Nanobody mutations against a DUF6673 family protein from Fournierella sp.

The surface covered by the nanobody (VHH) in this study is a largely acidic patch of helices and adjoining loops on a DUF6673 family protein from Fournierella sp. All structures and outcomes come from computation, not from an assay.

The target sequence, which may be one domain of the protein, is: MLDIHGVQIDFDITCPQDLRRYRSAGEKMKSAAQDICEPPDGTASDEAFDQYVAFIETQCRLATDFIDEAFGEGVCDQLLGPKTSLEKLLDLCDEIGRAVEQQGSQLEIKLTRYKPNRTTRRAKV

The starting nanobody is: EVQLVESGGGLVQAGGSLRLSCVASGIDLGDARLAWYRQPPGNERDWVATINKDRTSEADSVKGRFTVSRDNAKNTLYLQMNSLEPEDTATYYCWDRIGSIWGQGTLVTVSS

Here is the predicted structure of the unmutated complex.
């Protein structure tokens, strides 16, 4: 379970299906983010402005699709609220990423306590 | 350039059904990410249901009672509302997530 701004997300990094879904969504996002390196200068012309807006919309689509594909349909709608903002979406992705990393860190702590060492393993026959 | 127009709202008795429509123009529904939201009187807009490609999701409060669907040929999103309760009274909005575009809303009133 992740808790992001009071929204409960049914995600568990130790669940193989959740882990595969998370990785698959990330790979889709990377593949969809082609060789776009910099946004166009939207002030150069009406056409450049339209291209800049399209660039922003593309980035928003990639971010929102990633969230829903990785964590479940409708999750992005619950987290984003009534206004789509690329800056808000990037901050949200960072926050989710940190919460997922925290799950991984807790797993490592539990695995460390469970991992046998040579002395301990012999004692437990 | 994108427009969303909701219709189908009205007065209905508890236990009844309504079907809302959202006609989109300026976008292809097959590529769009559309959602239904509702705003109860005096409250904020709450997420109701989303359709993404062939997948749908509904808020817990309406799951099993509301179904979202689409007709790409008519560029129209639907919300089928069954087993309506007075707490479902709200203005229902269609929303395009990517362009952050809202429709004007359609009022649903559920009487006891």
């Amino acid at each position: 379970m992740l808790d992001i701004h009071g929204v409960q997300i049914d995600f568990d990094i130790t669940c193989p299906q959740d882990l595969r879904r998370y990785r698959s969504a990330g790979e889709k996002m990377k593949s969809a983010a082609q060789d776009i390196c910099e946004p166009p200068d939207g002030t150069a012309s009406d056409e450049a402005f339209d291209q800049y807006v399209a660039f922003i919309e593309t980035q928003c689509r990639l971010a929102t699709d990633f969230i829903d594909e990785a964590f479940g349909e409708g999750v992005c709608d619950q987290l984003l609220g009534p206004k789509t903002s690329l800056e808000k979406l990037l901050d949200l992705c960072d926050e989710i990423g940190r919460a997922v990393e925290q799950q991984g860190s807790q797993l490592e702590i539990k695995l460390t306590r469970y991992k046998p060492n040579r002395t301990t393993r012999r004692a437990k026959v | 350039e994108v427009q969303l127009v909701e219709s189908g709202g009205g007065l209905v008795q508890a236990g009844g059904s309504l079907r809302l429509s959202c006609v989109a123009s300026g976008i292809d529904l097959g590529d769009a990410r559309l959602a239904w939201y509702r705003q109860p009187p005096g409250n904020e807009r709450d997420w109701v249901a989303t359709i993404n490609k062939d997948r749908t999701s509904e808020a817990d409060s309406v799951k099993g009672r509301f179904t979202v669907s689409r007709d790409n040929a008519k560029n129209t999103l639907y919300l089928q509302m069954n087993s309506l309760e007075p707490e479902d009274t709200a203005t229902y909005y269609c929303w395009d997530r990517i362009g952050s575009i809202w429709g004007q809303g359609t009022l649903v009133t559920v009487s006891s």

Numbering is sequential along each chain, with no antibody scheme applied. Residues belong to the binder unless marked as the target's.

At the start, R33 in CDR1 forms salt bridges with target D65, D68 and E73. CDR2 gathers around target E73, with T50 hydrogen-bonding to target D77. In CDR3, R97 pairs with target D68 and D77, and I98 rests against a helix. W47, W95 and W102 add aromatic packing. Each candidate is built on the running best and compared with it.

Candidate 1 carries S57->G in CDR2, where the serine lies against target E73 and hydrogen-bonds to its backbone. The result is a predicted gain, and this becomes the running best. Glycine only grazes target E73, and R33 loses its salt bridges to target D68 and E73. The contacts do not explain the gain, though glycine may give the binder's backbone useful room or flexibility.

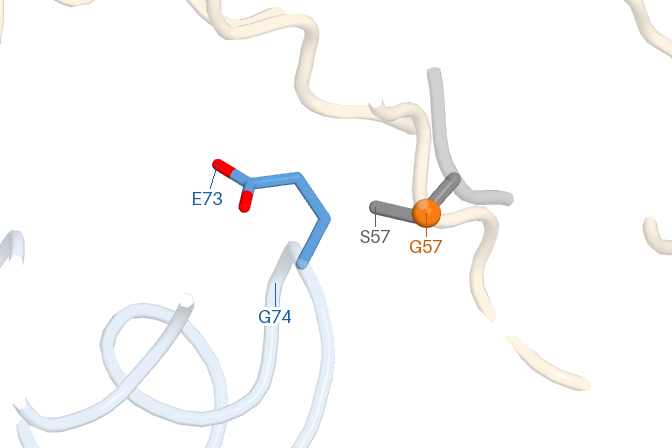
S57->G beside target E73 and G74, with the old side chain gray, the new one orange and target residues blue. Throughout, dashed lines are the polar contacts of just the one model drawn; the description keeps to bonds found in a majority of the models.

Candidate 2 combines D31->Y, G57->A and I98->V. D31 and G57 brush target R61 and E73 respectively, while I98 packs against target E57, C60 and R61. Computed binding goes down. Y31 remains peripheral, A57 presses on target E73, and the shorter V98 no longer reaches target C60. Framework Y37 also loses contact with target D77 and P82, suggesting a shifted fit that cannot be assigned to one mutation.

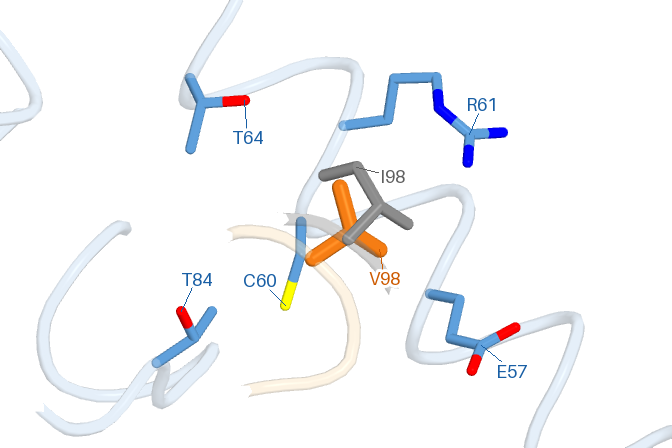
I98->V with target E57, C60, R61, T64 and T84.

Candidate 3 has R33->G, removing an arginine that pairs with target D65 and lies against the like-charged target R61. It is expected to be a weaker binder. Glycine makes no lasting contact, and Y37 again loses its hold, although N52 gains a hydrogen bond to target D65. The arginine's reach and charge probably outweigh any repulsion from target R61.

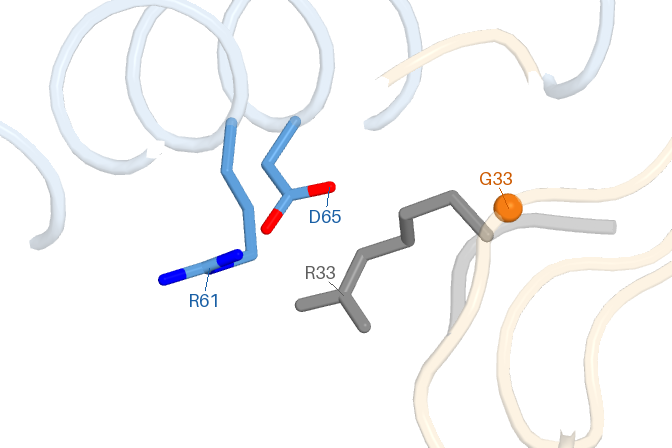
R33->G with target R61 and D65.

Candidate 4 joins R33->W, T56->N and R97->N. R33 pairs with target D65, T56 skims target E73, and R97 bridges target D68 and D77 while touching target T64, C76 and T84. The predicted loss is large, and no reliable binding arrangement emerges. Removing two positive charges from an acidic interface is a plausible cause.

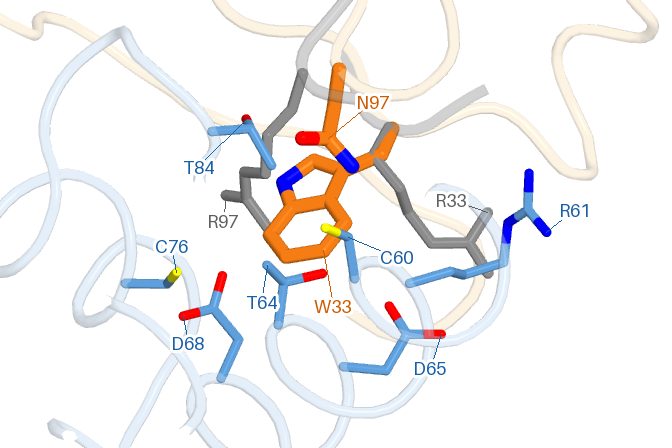
R97->N and R33->W, laid onto the earlier design's pose, with target C60, R61, T64, D65, D68, C76 and T84.

Candidate 5 makes R55->Y in CDR2, where the arginine forms salt bridges with target E69 and E73, close to target K28. The mutation is predicted to diminish binding sharply, leaving the complex without a dependable model. A rigid, uncharged ring may be hard to accommodate beside these two glutamates.

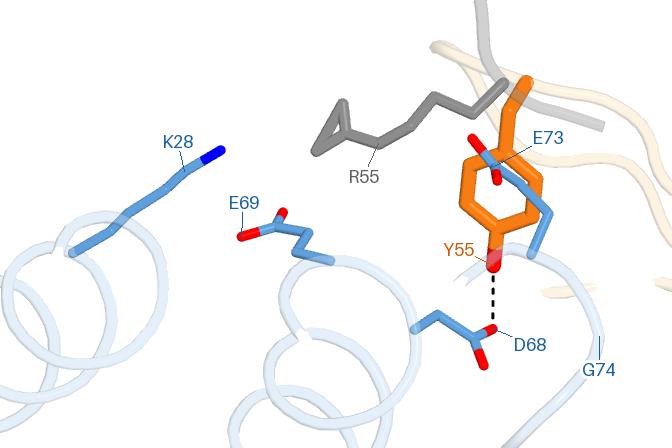
R55->Y with target K28, D68, E69, E73 and G74.

Candidate 6 brings together R33->Y, T56->H and R97->Y. The arginines pair with target D65, D68 and D77, and T56 sits at the edge of target E73. Computed binding falls steeply, and the nanobody cannot be placed with confidence. Tyrosines can donate hydrogen bonds but probably cannot replace these charge pairs, although the three effects are not separated.

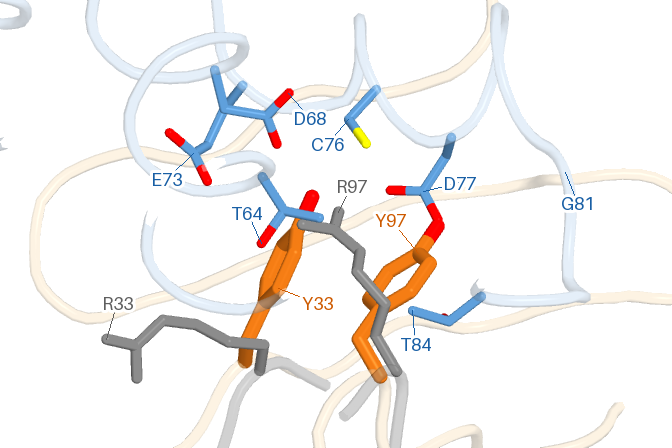
R97->Y and R33->Y, laid onto the earlier design's pose, with target T64, D68, E73, C76, D77, G81 and T84.

Candidate 7 introduces G99->T at a CDR3 position that only brushes target E57. Predicted binding is essentially unchanged, so the running best stays. Threonine makes equally little contact, and a few neighboring contacts come and go. The position seems peripheral enough to accept a side chain.

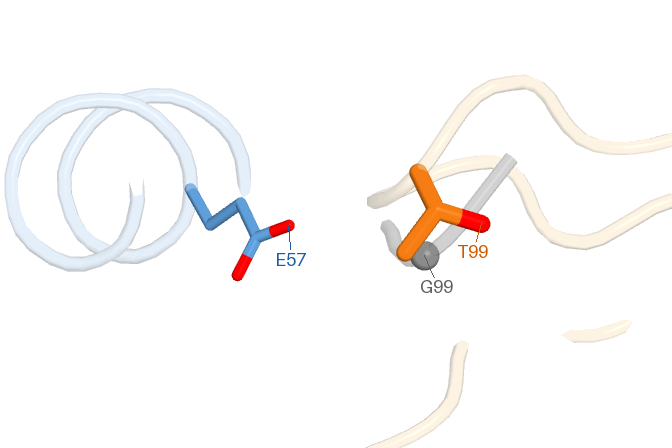
G99->T with target E57.

Candidate 8 carries G57->F, replacing the glycine that skims target E73. It is expected to be a much weaker binder, and its placement on the target is uncertain. Since even serine fares worse than glycine here, a phenyl ring probably crowds the target loop or strains the binder's backbone.

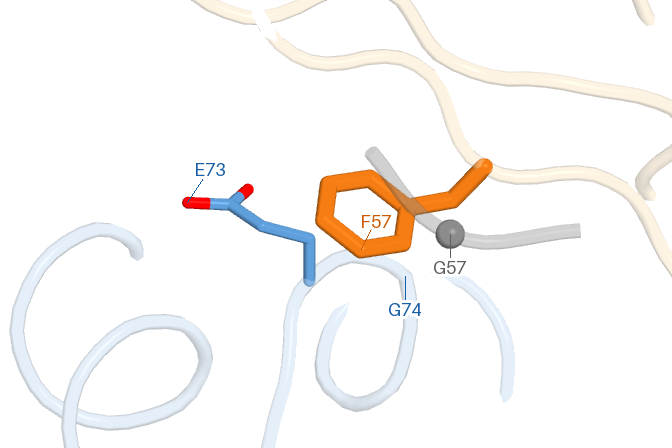
G57->F with target E73 and G74.

Candidate 9 combines D31->N, G57->E and G99->A, at positions in light contact with target R61, E73 and E57 respectively. The set is expected to reduce affinity greatly and yields no trustworthy complex. The new glutamate is a likely culprit, since it adds bulk and negative charge beside target E73, but it is not tested alone.

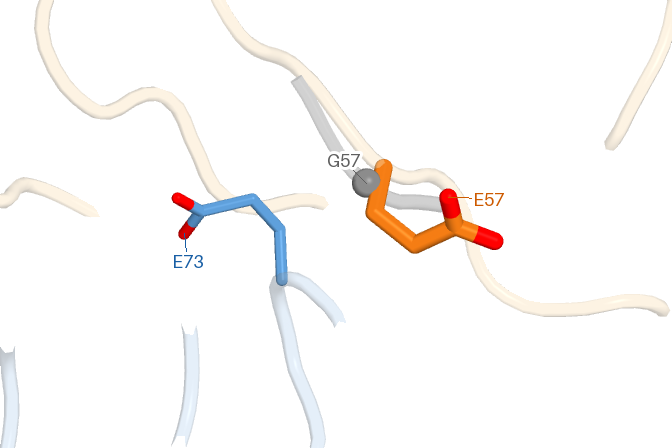
G57->E with target E73.

Candidate 10 has A35->E, R55->E and R97->G. A35 lies just within reach of target D77, R55 pairs with target E69 and E73, and R97 with target D68 and D77. A large predicted loss follows, with no settled binding mode. Two positive charges are removed and two negative ones added, which probably makes the acidic patch repel the binder.

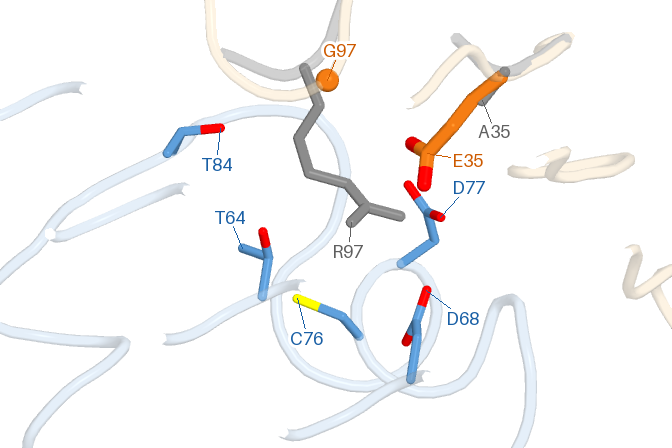
R97->G and A35->E, laid onto the earlier design's pose, with target T64, D68, C76, D77 and T84.

Candidate 11 joins D31->V, R33->G and R55->Q. D31 grazes target R61, while the arginines pair with target D65, E69 and E73. Computed binding drops far, and the arrangement of the complex is unresolved. R33->G is already unfavorable alone, and the other two mutations appear to deepen the loss, though their shares are unknown.

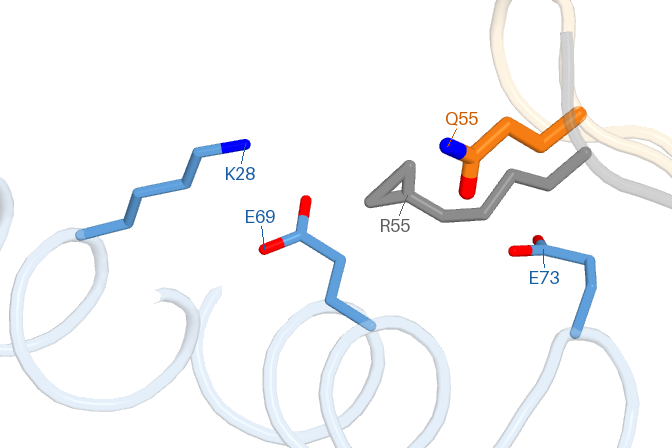
R55->Q with target K28, E69 and E73.

Candidate 12 carries T50->K, N52->R and R97->K. T50 hydrogen-bonds to target D77, N52 rests on target E73, and R97 bridges target D68 and D77. This is expected to be a far weaker binder, with no credible placement on the target. Extra positive charge is evidently not sufficient: long side chains may crowd positions 50 and 52, and lysine offers fewer hydrogen bonds than arginine.

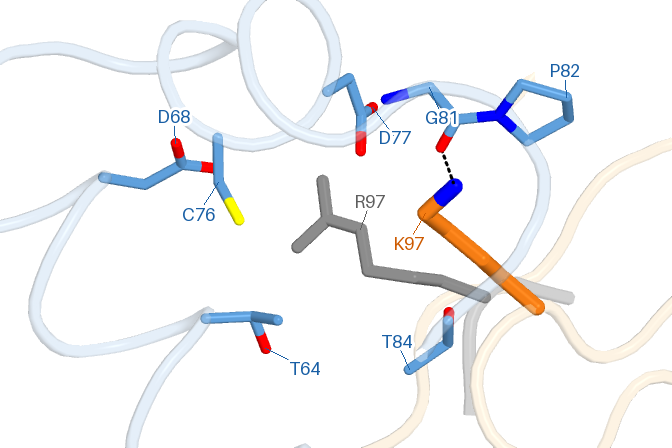
R97->K with target T64, D68, C76, D77, G81, P82 and T84.

Candidate 13 makes R55->K, replacing the arginine paired with target E69 and E73. Computed binding holds about level, and the running best is retained. Lysine lies against target E73 without either salt bridge, and also avoids the like charge of target K28. Those bridges therefore seem dispensable, so the trouble with tyrosine here may lie more in its shape.

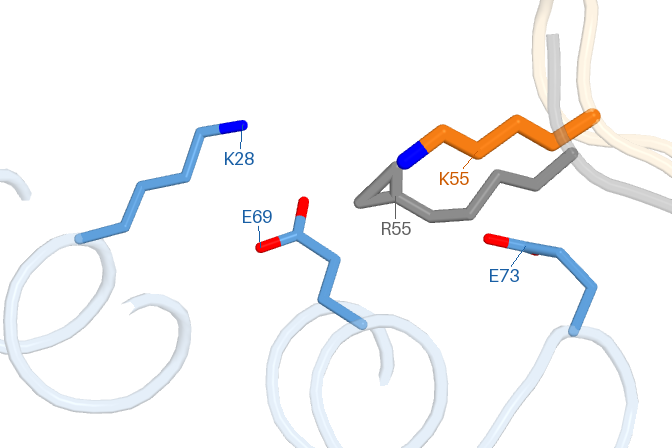
R55->K with target K28, E69 and E73.

Candidate 14 introduces I98->Q, where isoleucine packs against target E57, C60 and R61. The mutation is predicted to boost binding and joins G57 in the running best. Glutamine touches only target R61. R33 regains its salt bridges to target D68 and E73, while R97 gives up target D68 and now hydrogen-bonds to target G81, P82 and T84. A polar side chain may suit this charged helix face and let both arginines settle more favorably.

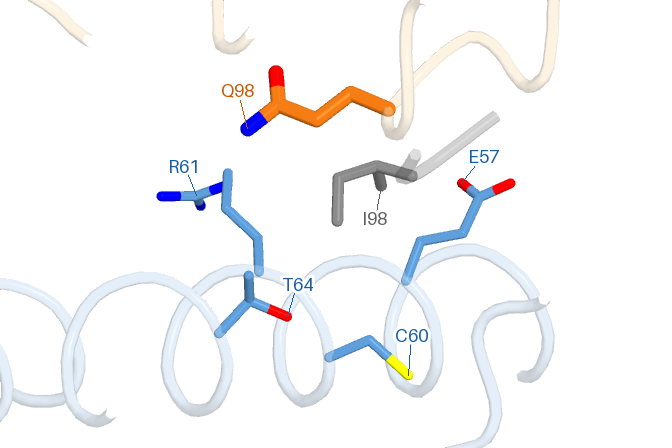
I98->Q with target E57, C60, R61 and T64.

Candidate 15 combines D54->R, E58->Y and S100->D, none at a position in lasting contact with the target. The outcome is a large predicted loss. The new residues make no stable contacts either, and R97 lets go of target P82. This hardly explains so large a drop, and an indirect effect on loop shape is possible.

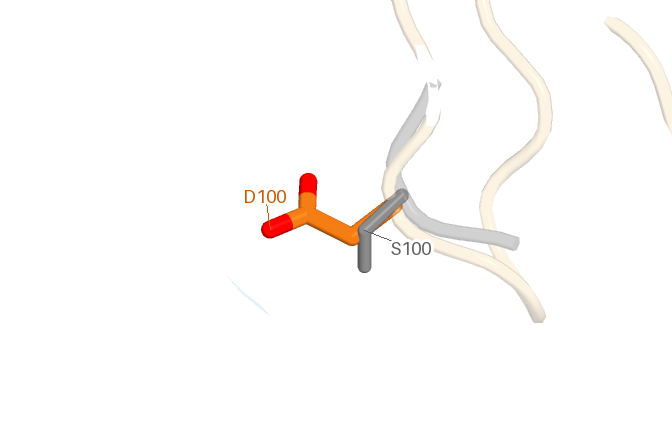
S100->D, with no target residue close enough to be drawn.

Candidate 16 has R55->K, G57->N and R97->K. R55 pairs with target E69 and E73, G57 brushes target E73, and R97 pairs with target D77 while hydrogen-bonding to target G81, P82 and T84. Together they are predicted to diminish binding greatly. K55 touches target E73, and N57 hydrogen-bonds to its backbone, as the original serine does. K97 keeps only the salt bridge. Since R55->K alone is neutral in candidate 13, the likelier causes are the side chain at 57 and the lost hydrogen bonds at 97.

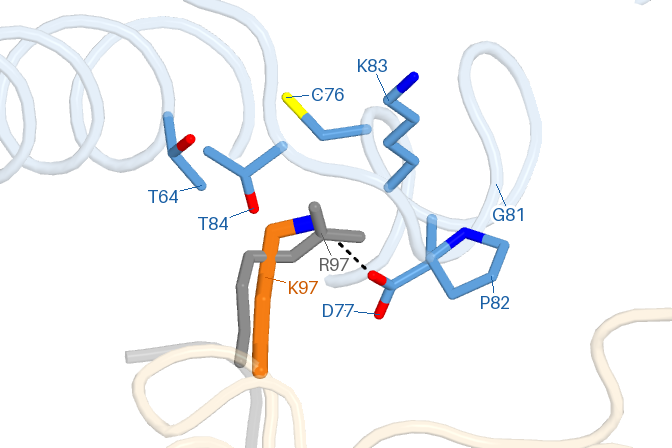
R97->K with target T64, C76, D77, G81, P82, K83 and T84.

Candidate 17 joins N52->Y, R55->N and G99->K. N52 rests on target E73, R55 pairs with target E69 and E73, and G99 has no consistent contact. The combination is expected to enhance affinity, and all three mutations enter the running best. Y52 packs against target D65 and hydrogen-bonds to target R61, which also gains a salt bridge from D31. N55 lies against target E73, and K99 stays free. Closer engagement of target R61 is a plausible reason, but no single mutation can be credited.

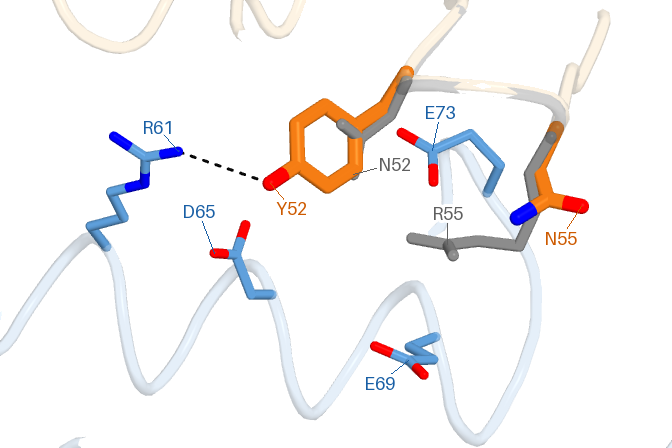
N52->Y and R55->N with target R61, D65, E69 and E73.

Candidate 18 carries G30->K, D54->R and Q98->I. G30 and D54 make no lasting target contact, and Q98 rests on target R61. Computed binding goes down sharply. K30 and R54 find no partners, I98 again packs against target E57, C60 and R61, and D31 loses its salt bridge to target R61. The result agrees with the earlier preference for glutamine at 98, although the added charges may contribute, and D54->R also appears in candidate 15.

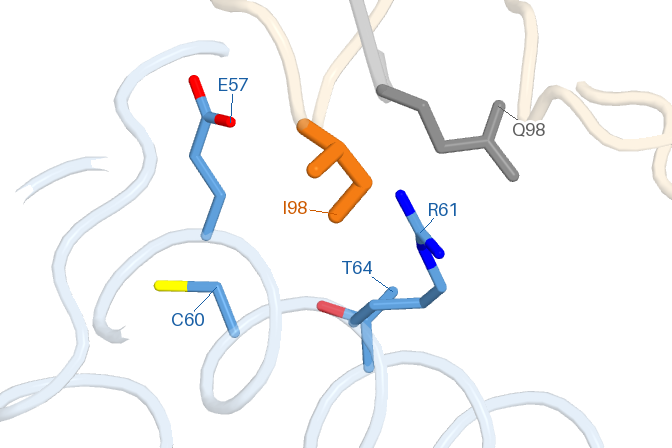
Q98->I with target E57, C60, R61 and T64.

The best design overall is candidate 17, which carries N52->Y, R55->N, S57->G, I98->Q and G99->K. It is predicted to bind far better than the starting nanobody, with a confidently modelled interface.

Its sequence is: EVQLVESGGGLVQAGGSLRLSCVASGIDLGDARLAWYRQPPGNERDWVATIYKDNTGEADSVKGRFTVSRDNAKNTLYLQMNSLEPEDTATYYCWDRQKSIWGQGTLVTVSS

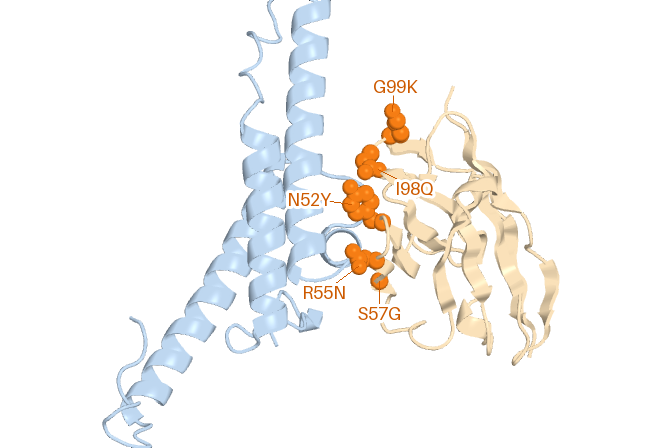
The whole final complex, with the target pale blue, the binder pale orange and side chains that differ from the start as orange spheres.

The predictions favor a binder that meets this acidic surface with two well-placed arginines. R33 pairs with target D65, D68 and E73, while R97 pairs with target D77 and hydrogen-bonds to target G81 and T84. Every replacement at 97 accompanies a large predicted loss, though none is tested alone. Y37 and T50 also hydrogen-bond to target D77, and the rings of W47, W95 and W102 cover target G74, Q78 and P82. The basic target R61 appears best served by acidic and polar partners: D31, Y52 and Q98. Beside target E73, the preference is for glycine at 57 and a polar, nonaromatic residue at 55, where arginine, lysine and asparagine are all workable. Position 99 tolerates variation.

The predictions argue against removing either key arginine, adding a side chain at 57, placing tyrosine at 55 or restoring isoleucine at 98. Combinations that put acidic residues near target E73 or D77 also fare poorly, as do those with long basic residues at 50 and 52 or arginine at 54. Charge appears to help where it meets a specific partner, and extra contacts alone do not ensure stronger predicted binding.